# Nanobody variants against the bacterial Killer protein

The target is the bacterial Killer protein: MIKSFKHKGLKQLFEKGITSGVLAQDAERINDRLQAIDAANEIGELNRQIYKLHPLKGDREGYWSITVRANWRITFQFINGDAYILNYEDYH

The starting nanobody, numbered sequentially rather than by an antibody scheme: QLQLVESGGGLVQAGGSMRLSCAASGSISDYMDGWHRQAPGKQRELVAAILDSFAFYDDSVKGRFTISRDNTKNTVYLQMNSLKVEDTAVYYCARIVGGIPTFAYWGQGTQVTVSS

The predicted pose of the binder on its target:
């Protein structure tokens, strides 16, 4: 289950269906990924080809990344079936 | 405190196989385990990571290396097959304990040398 967010736009979309905090063209893809994260009991359930699931390194060790579009990704900690500190980031 | 001890390294001929072990002291709880390696003059790189039953591999080792965990022994393994000279490095296990902040524990490392 999703337990916390860093990104307010993700939180508003997930909890209330409010799209103003993300690009409208991405809102469906973002919400589908948020639903998948919420439903996952194990990290391997997020291992889909289009998600490009991978662990982060360095000062972000303990975090996972899934791709939404291009360089945009959702990052989160995943601990015992729960997801924390969800963020939406442009990687360059 | 959590301690990690690697074992199983040594000398092996190219094409050979080797299994590394990482024994952890202390409790098992919500964490991710990984194997990293560092060749002389190079940066340490992630080789493989495991969380729950899901394993991630660096592209350079996919299909040749397998990470696994035995929770009854509190031990993480790296099975290395079809070894190449470029796999020569010191291999470190790491354990990431989730939370705010996250915390990483590192082993002392074990040398793997692949001769042609």
């Amino acid at each position: 289950m999703i337990k916390s967010f860093k990104h307010k736009g993700l939180k508003q979309l997930f909890e209330k269906g409010i799209t103003s905090g993300v690009l409208a063209q991405d809102a469906e893809r973002i919400n589908d990924r948020l639903q998948a994260i919420d439903a996952a009991n194990e990290i391997g359930e997020l291992n889909r080809q289009i998600y490009k699931l991978h662990p982060l390194k360095g000062d972000r060790e303990g975090y996972w990344s899934i791709t939404v579009r291009a360089n945009w990704r959702i990052t989160f900690q995943f601990i015992n079936g729960d997801a924390y500190i969800l963020n939406y980031e442009d990687y360059h | 405190q959590l301690q990690l001890v690697e074992s199983g390294g040594g000398l092996v001929q190219a094409g050979g196989s080797m299994r590394l072990s990482c024994a952890a002291s202390g409790s098992i709880s919500d964490y991710m385990d990984g194997w990293h390696r560092q060749a002389p003059g190079k940066q340490r790189e992630l080789v493989a990571a495991i969380l729950d039953s899901f394993a991630f591999y660096d592209d350079s080792v996919k299909g040749r290396f397998t990470i696994s965990r035995d929770n009854t022994k509190n031990t993480v393994y790296l099975q290395m097959n079809s070894l190449k000279v470029e796999d020569t490095a010191v291999y470190y296990c790491a354990r990431i304990v989730g939370g705010i902040p996250t915390f990483a524990y590192w082993g002392q490392g074990t040398q793997v040398t692949v001769s042609s």

All structures and changes in binding described here are computed predictions, unconfirmed by measurement.

1. M32→I/G99→Q, in CDR1 and CDR3, is predicted to destabilize the complex relative to the starting design. Initially M32 lies against target P55 and W64, and the backbone of G99 hydrogen-bonds to target Q77. The variant cannot be placed reliably, so neither mutation can be singled out, and the starting design remains the running best.

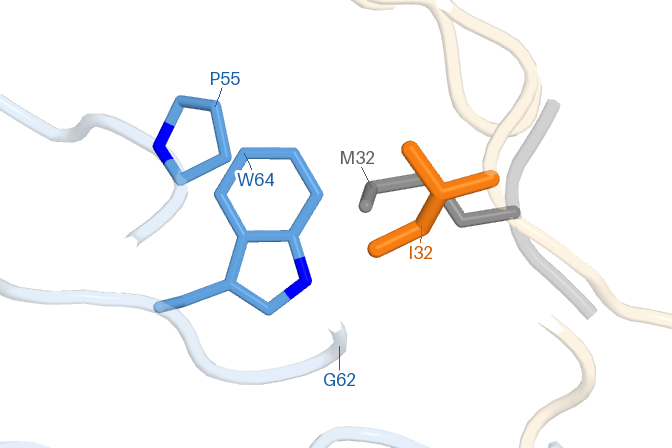
M32→I beside target P55, G62 and W64, with the old side chain gray, the new one orange and target residues blue. Throughout, dashed lines are the polar contacts of just the one model drawn; the text counts only contacts that most of the models share.

2. I96→H/G99→L, both in CDR3, gives a poorer predicted binder. The pair replaces an aliphatic side chain resting on target E61 and adds bulk where the loop backbone meets target Q77. Either might disturb the loop, but there is no dependable model of the new contacts.

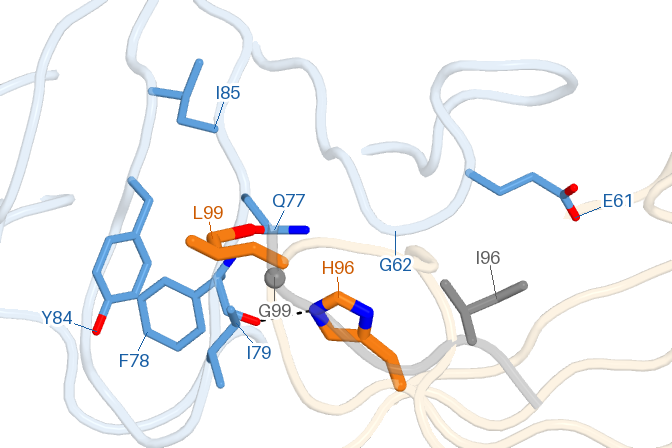
I96→H/G99→L near target E61, Q77 and I79.

3. F56→Y/I100→L is disfavored by the calculation. In the running best, F56 in CDR2 covers target H54 and P55, while I100 in CDR3 touches target I85. An added hydroxyl and a relocated branch are conservative changes, yet together they leave the binding mode uncertain and the loss unexplained.

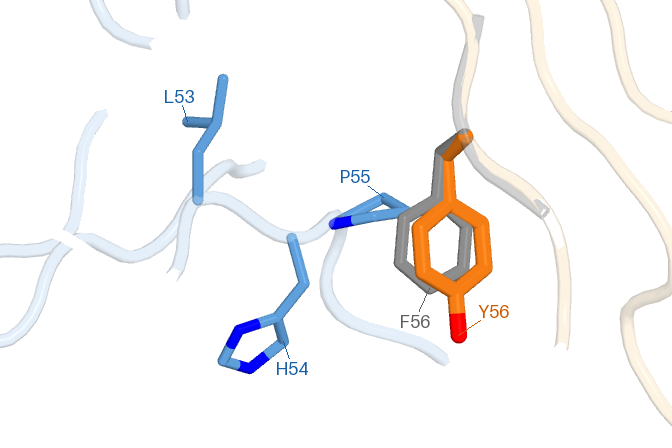
F56→Y, laid onto the earlier design's pose, beside target L53, H54 and P55.

4. F56→W is predicted to stabilize the complex greatly. Tryptophan meets the same target loop residues as phenylalanine, H54 and P55, so the gain does not appear to need new partners. The broader indole probably covers the histidine and proline rings more completely. This design becomes the running best, and W56 is carried forward.

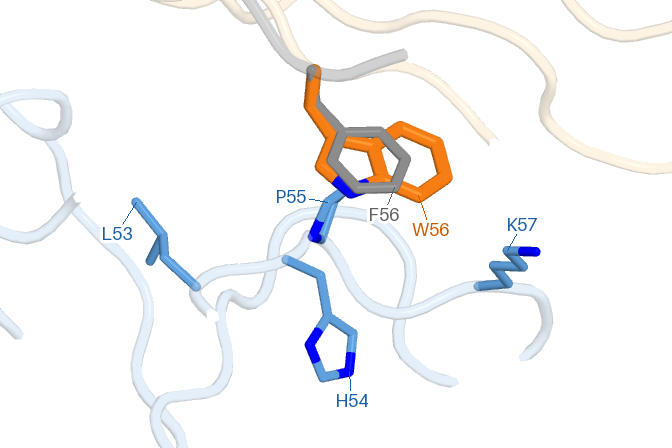
F56→W with target L53, H54, P55 and K57.

5. The CDR3 pair G99→H/T102→K is predicted to be deleterious. H99 trades the backbone hydrogen bond to target Q77 for packing against Q77, I79 and Y84, and binder G98 takes over that bond. K102 gives up threonine's bond to target Q77, lying along target E61 and bonding to the backbone of D59 and E61. Binder D30 also loses touch with target N80. The new contacts evidently do not repay their cost, and the pair is dropped.

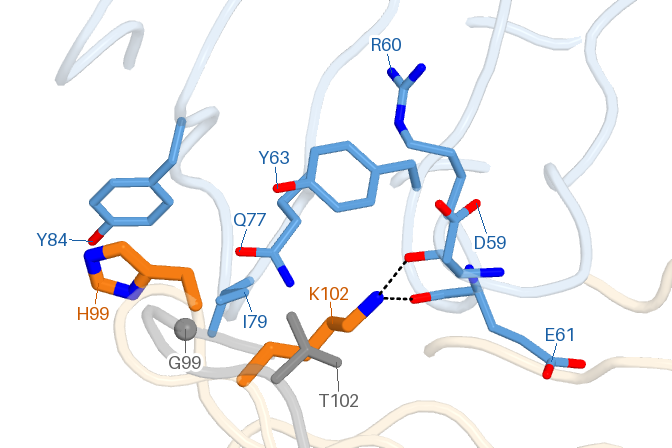
G99→H/T102→K among target D59, E61, Q77, I79 and Y84.

6. L51→M, in CDR2, is predicted to be about neutral. Methionine sits against the same hydrophobic target residues as leucine, I43, W64 and F78, suggesting that this patch accepts either medium-sized nonpolar chain. Elsewhere binder M32 gains contact with target P55, while binder S53 loses its hydrogen bond to target E42. L51 stays.

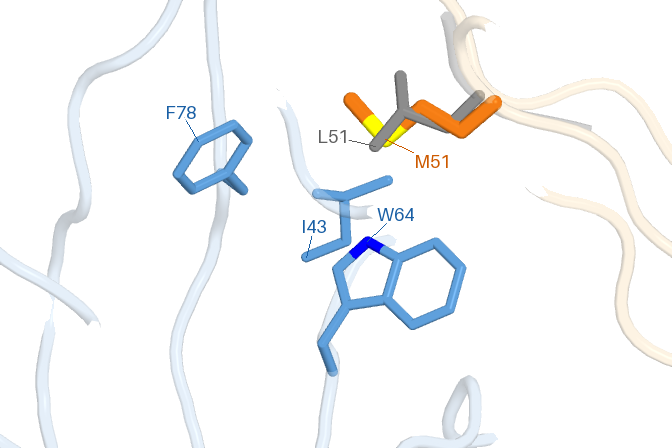
L51→M against target I43, W64 and F78.

7. G98→F/G99→T, in CDR3, makes a better predicted binder. Where G98 only grazes target Q77 and I79, phenylalanine rests on both strand residues and on G62. T99 has no persistent contact and lacks glycine's bond to Q77, while binder D30 and I100 part from target N80 and I85. New nonpolar burial at 98 plausibly outweighs those losses, although the mutations are not separated here. Both enter the running best.

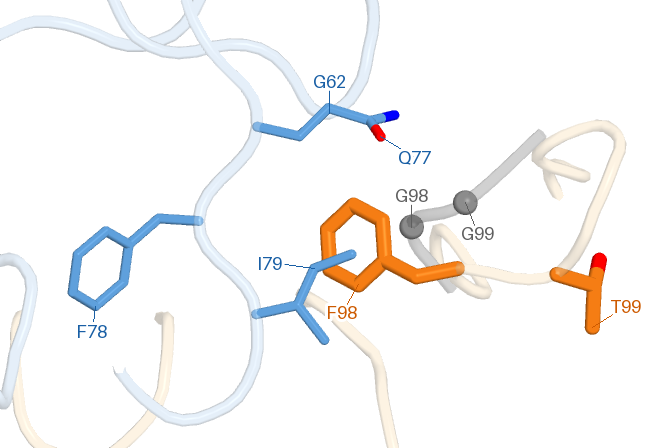
G98→F/G99→T beside target G62, Q77, F78 and I79.

8. The calculation disfavors M32→Y. In the running best, methionine touches target W64; tyrosine keeps that contact and also reaches P55. The contacts alone do not explain the loss, though a rigid ring may fit beside the target tryptophan less comfortably than a flexible chain.

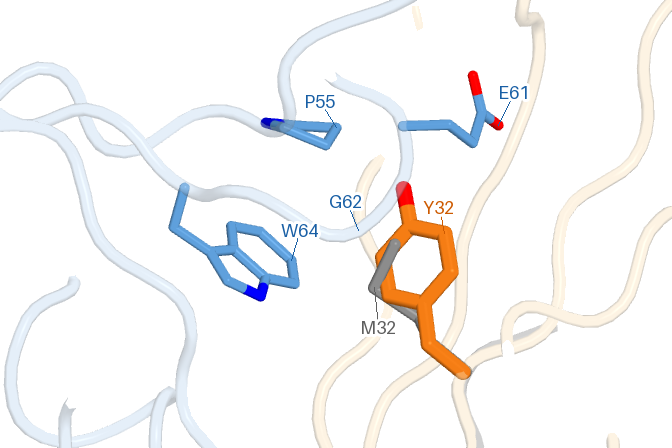
M32→Y near target P55, E61, G62 and W64.

9. M32→T is predicted to destabilize the complex severely. No trustworthy pose emerges, but threonine is short, polar and branched near the backbone, so it may be unable to reproduce methionine's contact with target W64. M32 is retained.

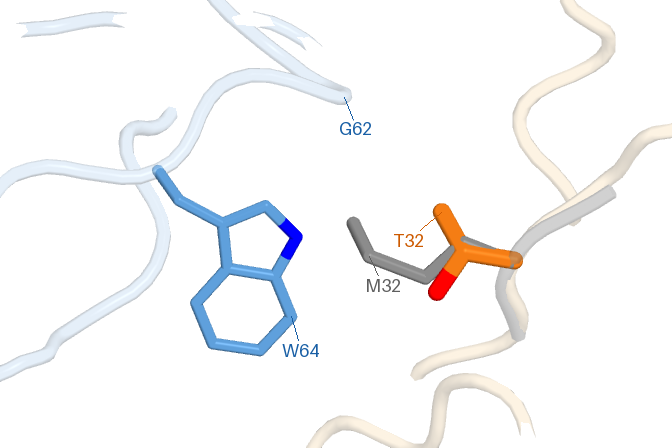
M32→T beside target G62 and W64.

10. M32→F/F98→Y is a far poorer predicted binder than the running best. F32 touches target P55 as well as W64, and Y98 keeps target G62, Q77 and I79 while adding a hydrogen bond to the G62 backbone. The nanobody shifts on the target, however, perhaps to accommodate the ring at 32. That would agree with design 8, but the hydroxyl at 98 could also contribute.

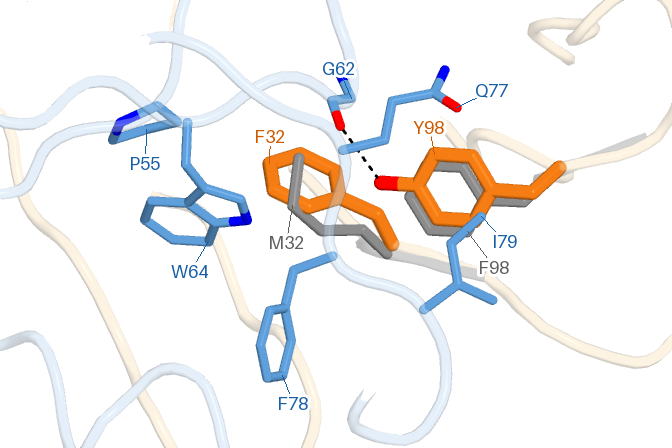
M32→F/F98→Y with target P55, G62, W64, Q77 and I79.

11. I96→K/T102→V is strongly disfavored by the calculation. In the running best, I96 lies on target E61 and G62, and T102 hydrogen-bonds to target Q77. Lysine might seem a natural partner for the glutamate, but it sacrifices isoleucine's compact shape, and valine removes threonine's hydroxyl. Without a reliable placement, either explanation is conjecture.

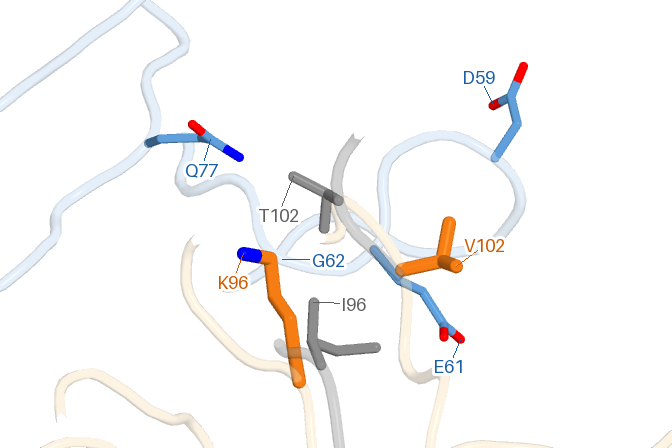
I96→K/T102→V near target D59, E61, G62 and Q77.

12. I28→V, in CDR1, leaves predicted binding essentially unchanged. Neither residue makes lasting contact with the target, which is presumably why removing one carbon matters so little. The running best is kept as it is.

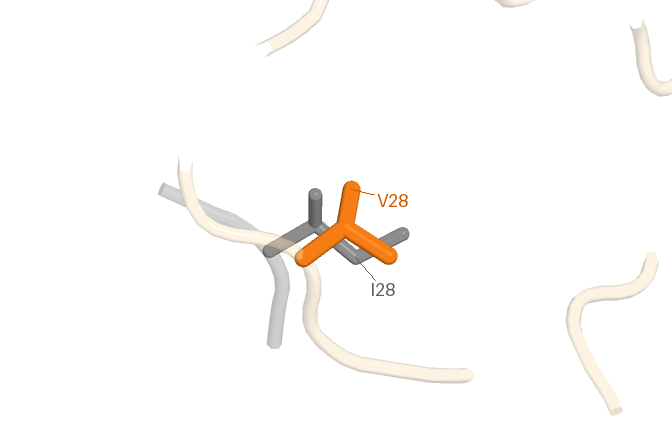
I28→V, with no target residue close enough to be drawn.

13. D30→N/L51→Y/W56→Y is predicted to be highly deleterious. Beforehand, D30 touches target I79 and hydrogen-bonds to N80, L51 meets target I43 and W64, and W56 covers target H54, P55 and W64. The variant removes a charge, enlarges the residue on the hydrophobic patch and shrinks the ring at 56. Its orientation is unresolved, and the loss cannot be divided among the three.

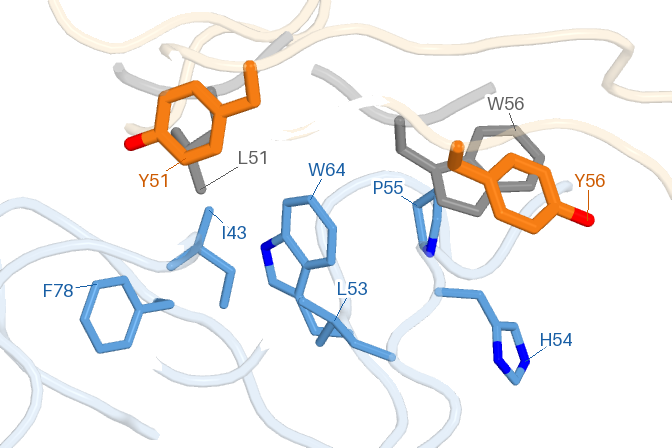
L51→Y/W56→Y among target I43, H54, P55, W64 and F78.

14. I28→V/F54→Y/F98→L is favored by the calculation. In CDR2, Y54 preserves phenylalanine's contacts with target I43, G44, N47, L53 and W64 and adds a hydrogen bond to N47, whose amide suits a hydroxyl. L98 retains only target I79, but the T99 backbone now bonds to target Q77 and I100 settles against target Y84 and I85. V28 still makes no steady contact and is neutral alone, so the gain probably comes from 54, 98 or both. All three pass into the running best.

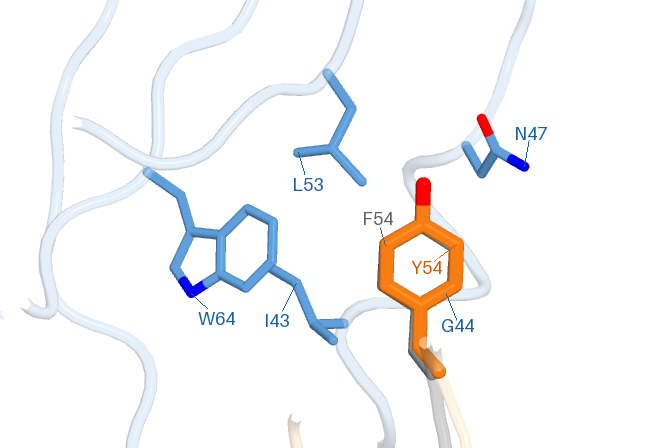
F54→Y surrounded by target I43, G44, N47, L53 and W64.

15. L98→G yields a much poorer predicted binder. Leucine leans on target I79, which glycine scarcely reaches. This single mutation isolates the value of the side chain at 98, probably as hydrophobic cover for I79 and perhaps as a restraint on loop flexibility. L98 stays.

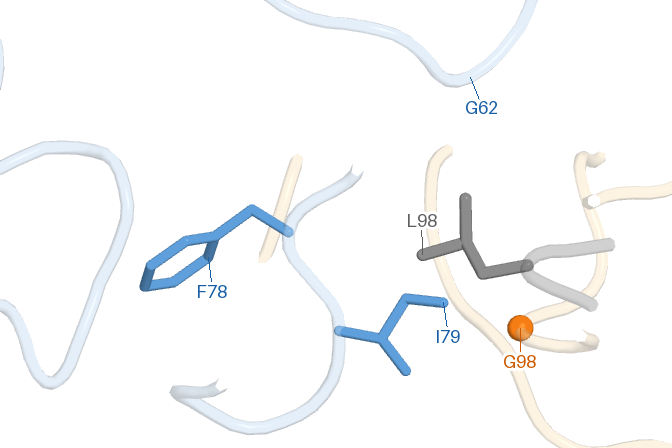
L98→G beside target G62, F78 and I79.

16. W56→L/T99→H is predicted to destabilize the complex greatly. It removes the indole from target H54 and P55 and places a ring on the residue whose backbone bonds to target Q77. Design 4 makes the loss of tryptophan a likely cause, but no convincing pose is found, and H99 may share responsibility.

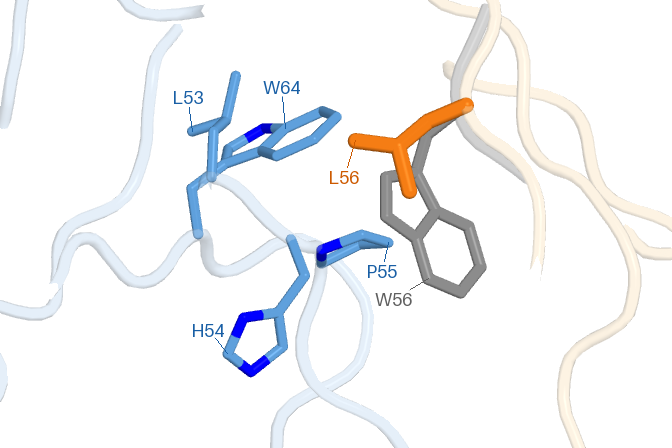
W56→L near target L53, H54, P55 and W64.

The overall best is design 14, which carries I28→V/F54→Y/F56→W/G98→L/G99→T. It is a far better predicted binder than the starting nanobody, and its interface is modelled with confidence.

Its sequence: QLQLVESGGGLVQAGGSMRLSCAASGSVSDYMDGWHRQAPGKQRELVAAILDSYAWYDDSVKGRFTISRDNTKNTVYLQMNSLKVEDTAVYYCARIVLTIPTFAYWGQGTQVTVSS

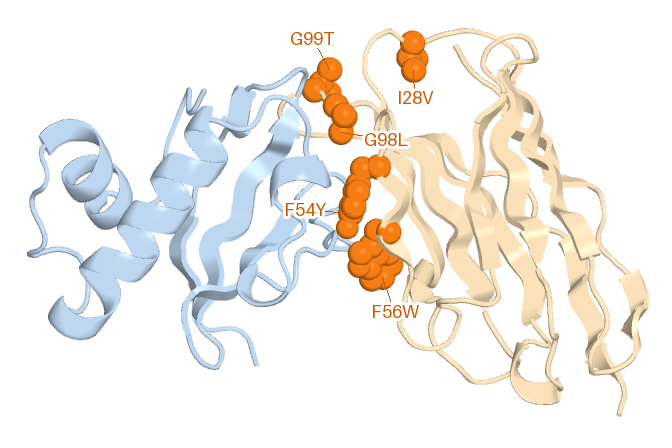
The whole final complex, with the target pale blue, the binder pale orange and side chains that differ from the start as orange spheres.

Against this target, the predictions favor a nanobody whose CDR2 supplies broad aromatic and nonpolar cover. That means tryptophan at 56 over target H54 and P55, leucine or methionine at 51 against target I43 and W64, and an aromatic ring at 54, where tyrosine can also bond to target N47. In CDR3, they favor a hydrophobic side chain at 98 on target I79. Single mutations most clearly support W56, L98 and the flexible M32 beside target W64.

Binder D30, S53, T99 and T102 add modelled hydrogen bonds to target N80, E42, Q77 and the E61 backbone, respectively, while I96 rests on target E61 and I100 on target Y84 and I85. None of these is tested alone. The calculations argue against tyrosine or threonine at 32 and glycine at 98. More tentatively, because the evidence comes from combined mutations, they also discourage tyrosine or leucine at 56, large side chains at 99 and lysine at 96 or 102.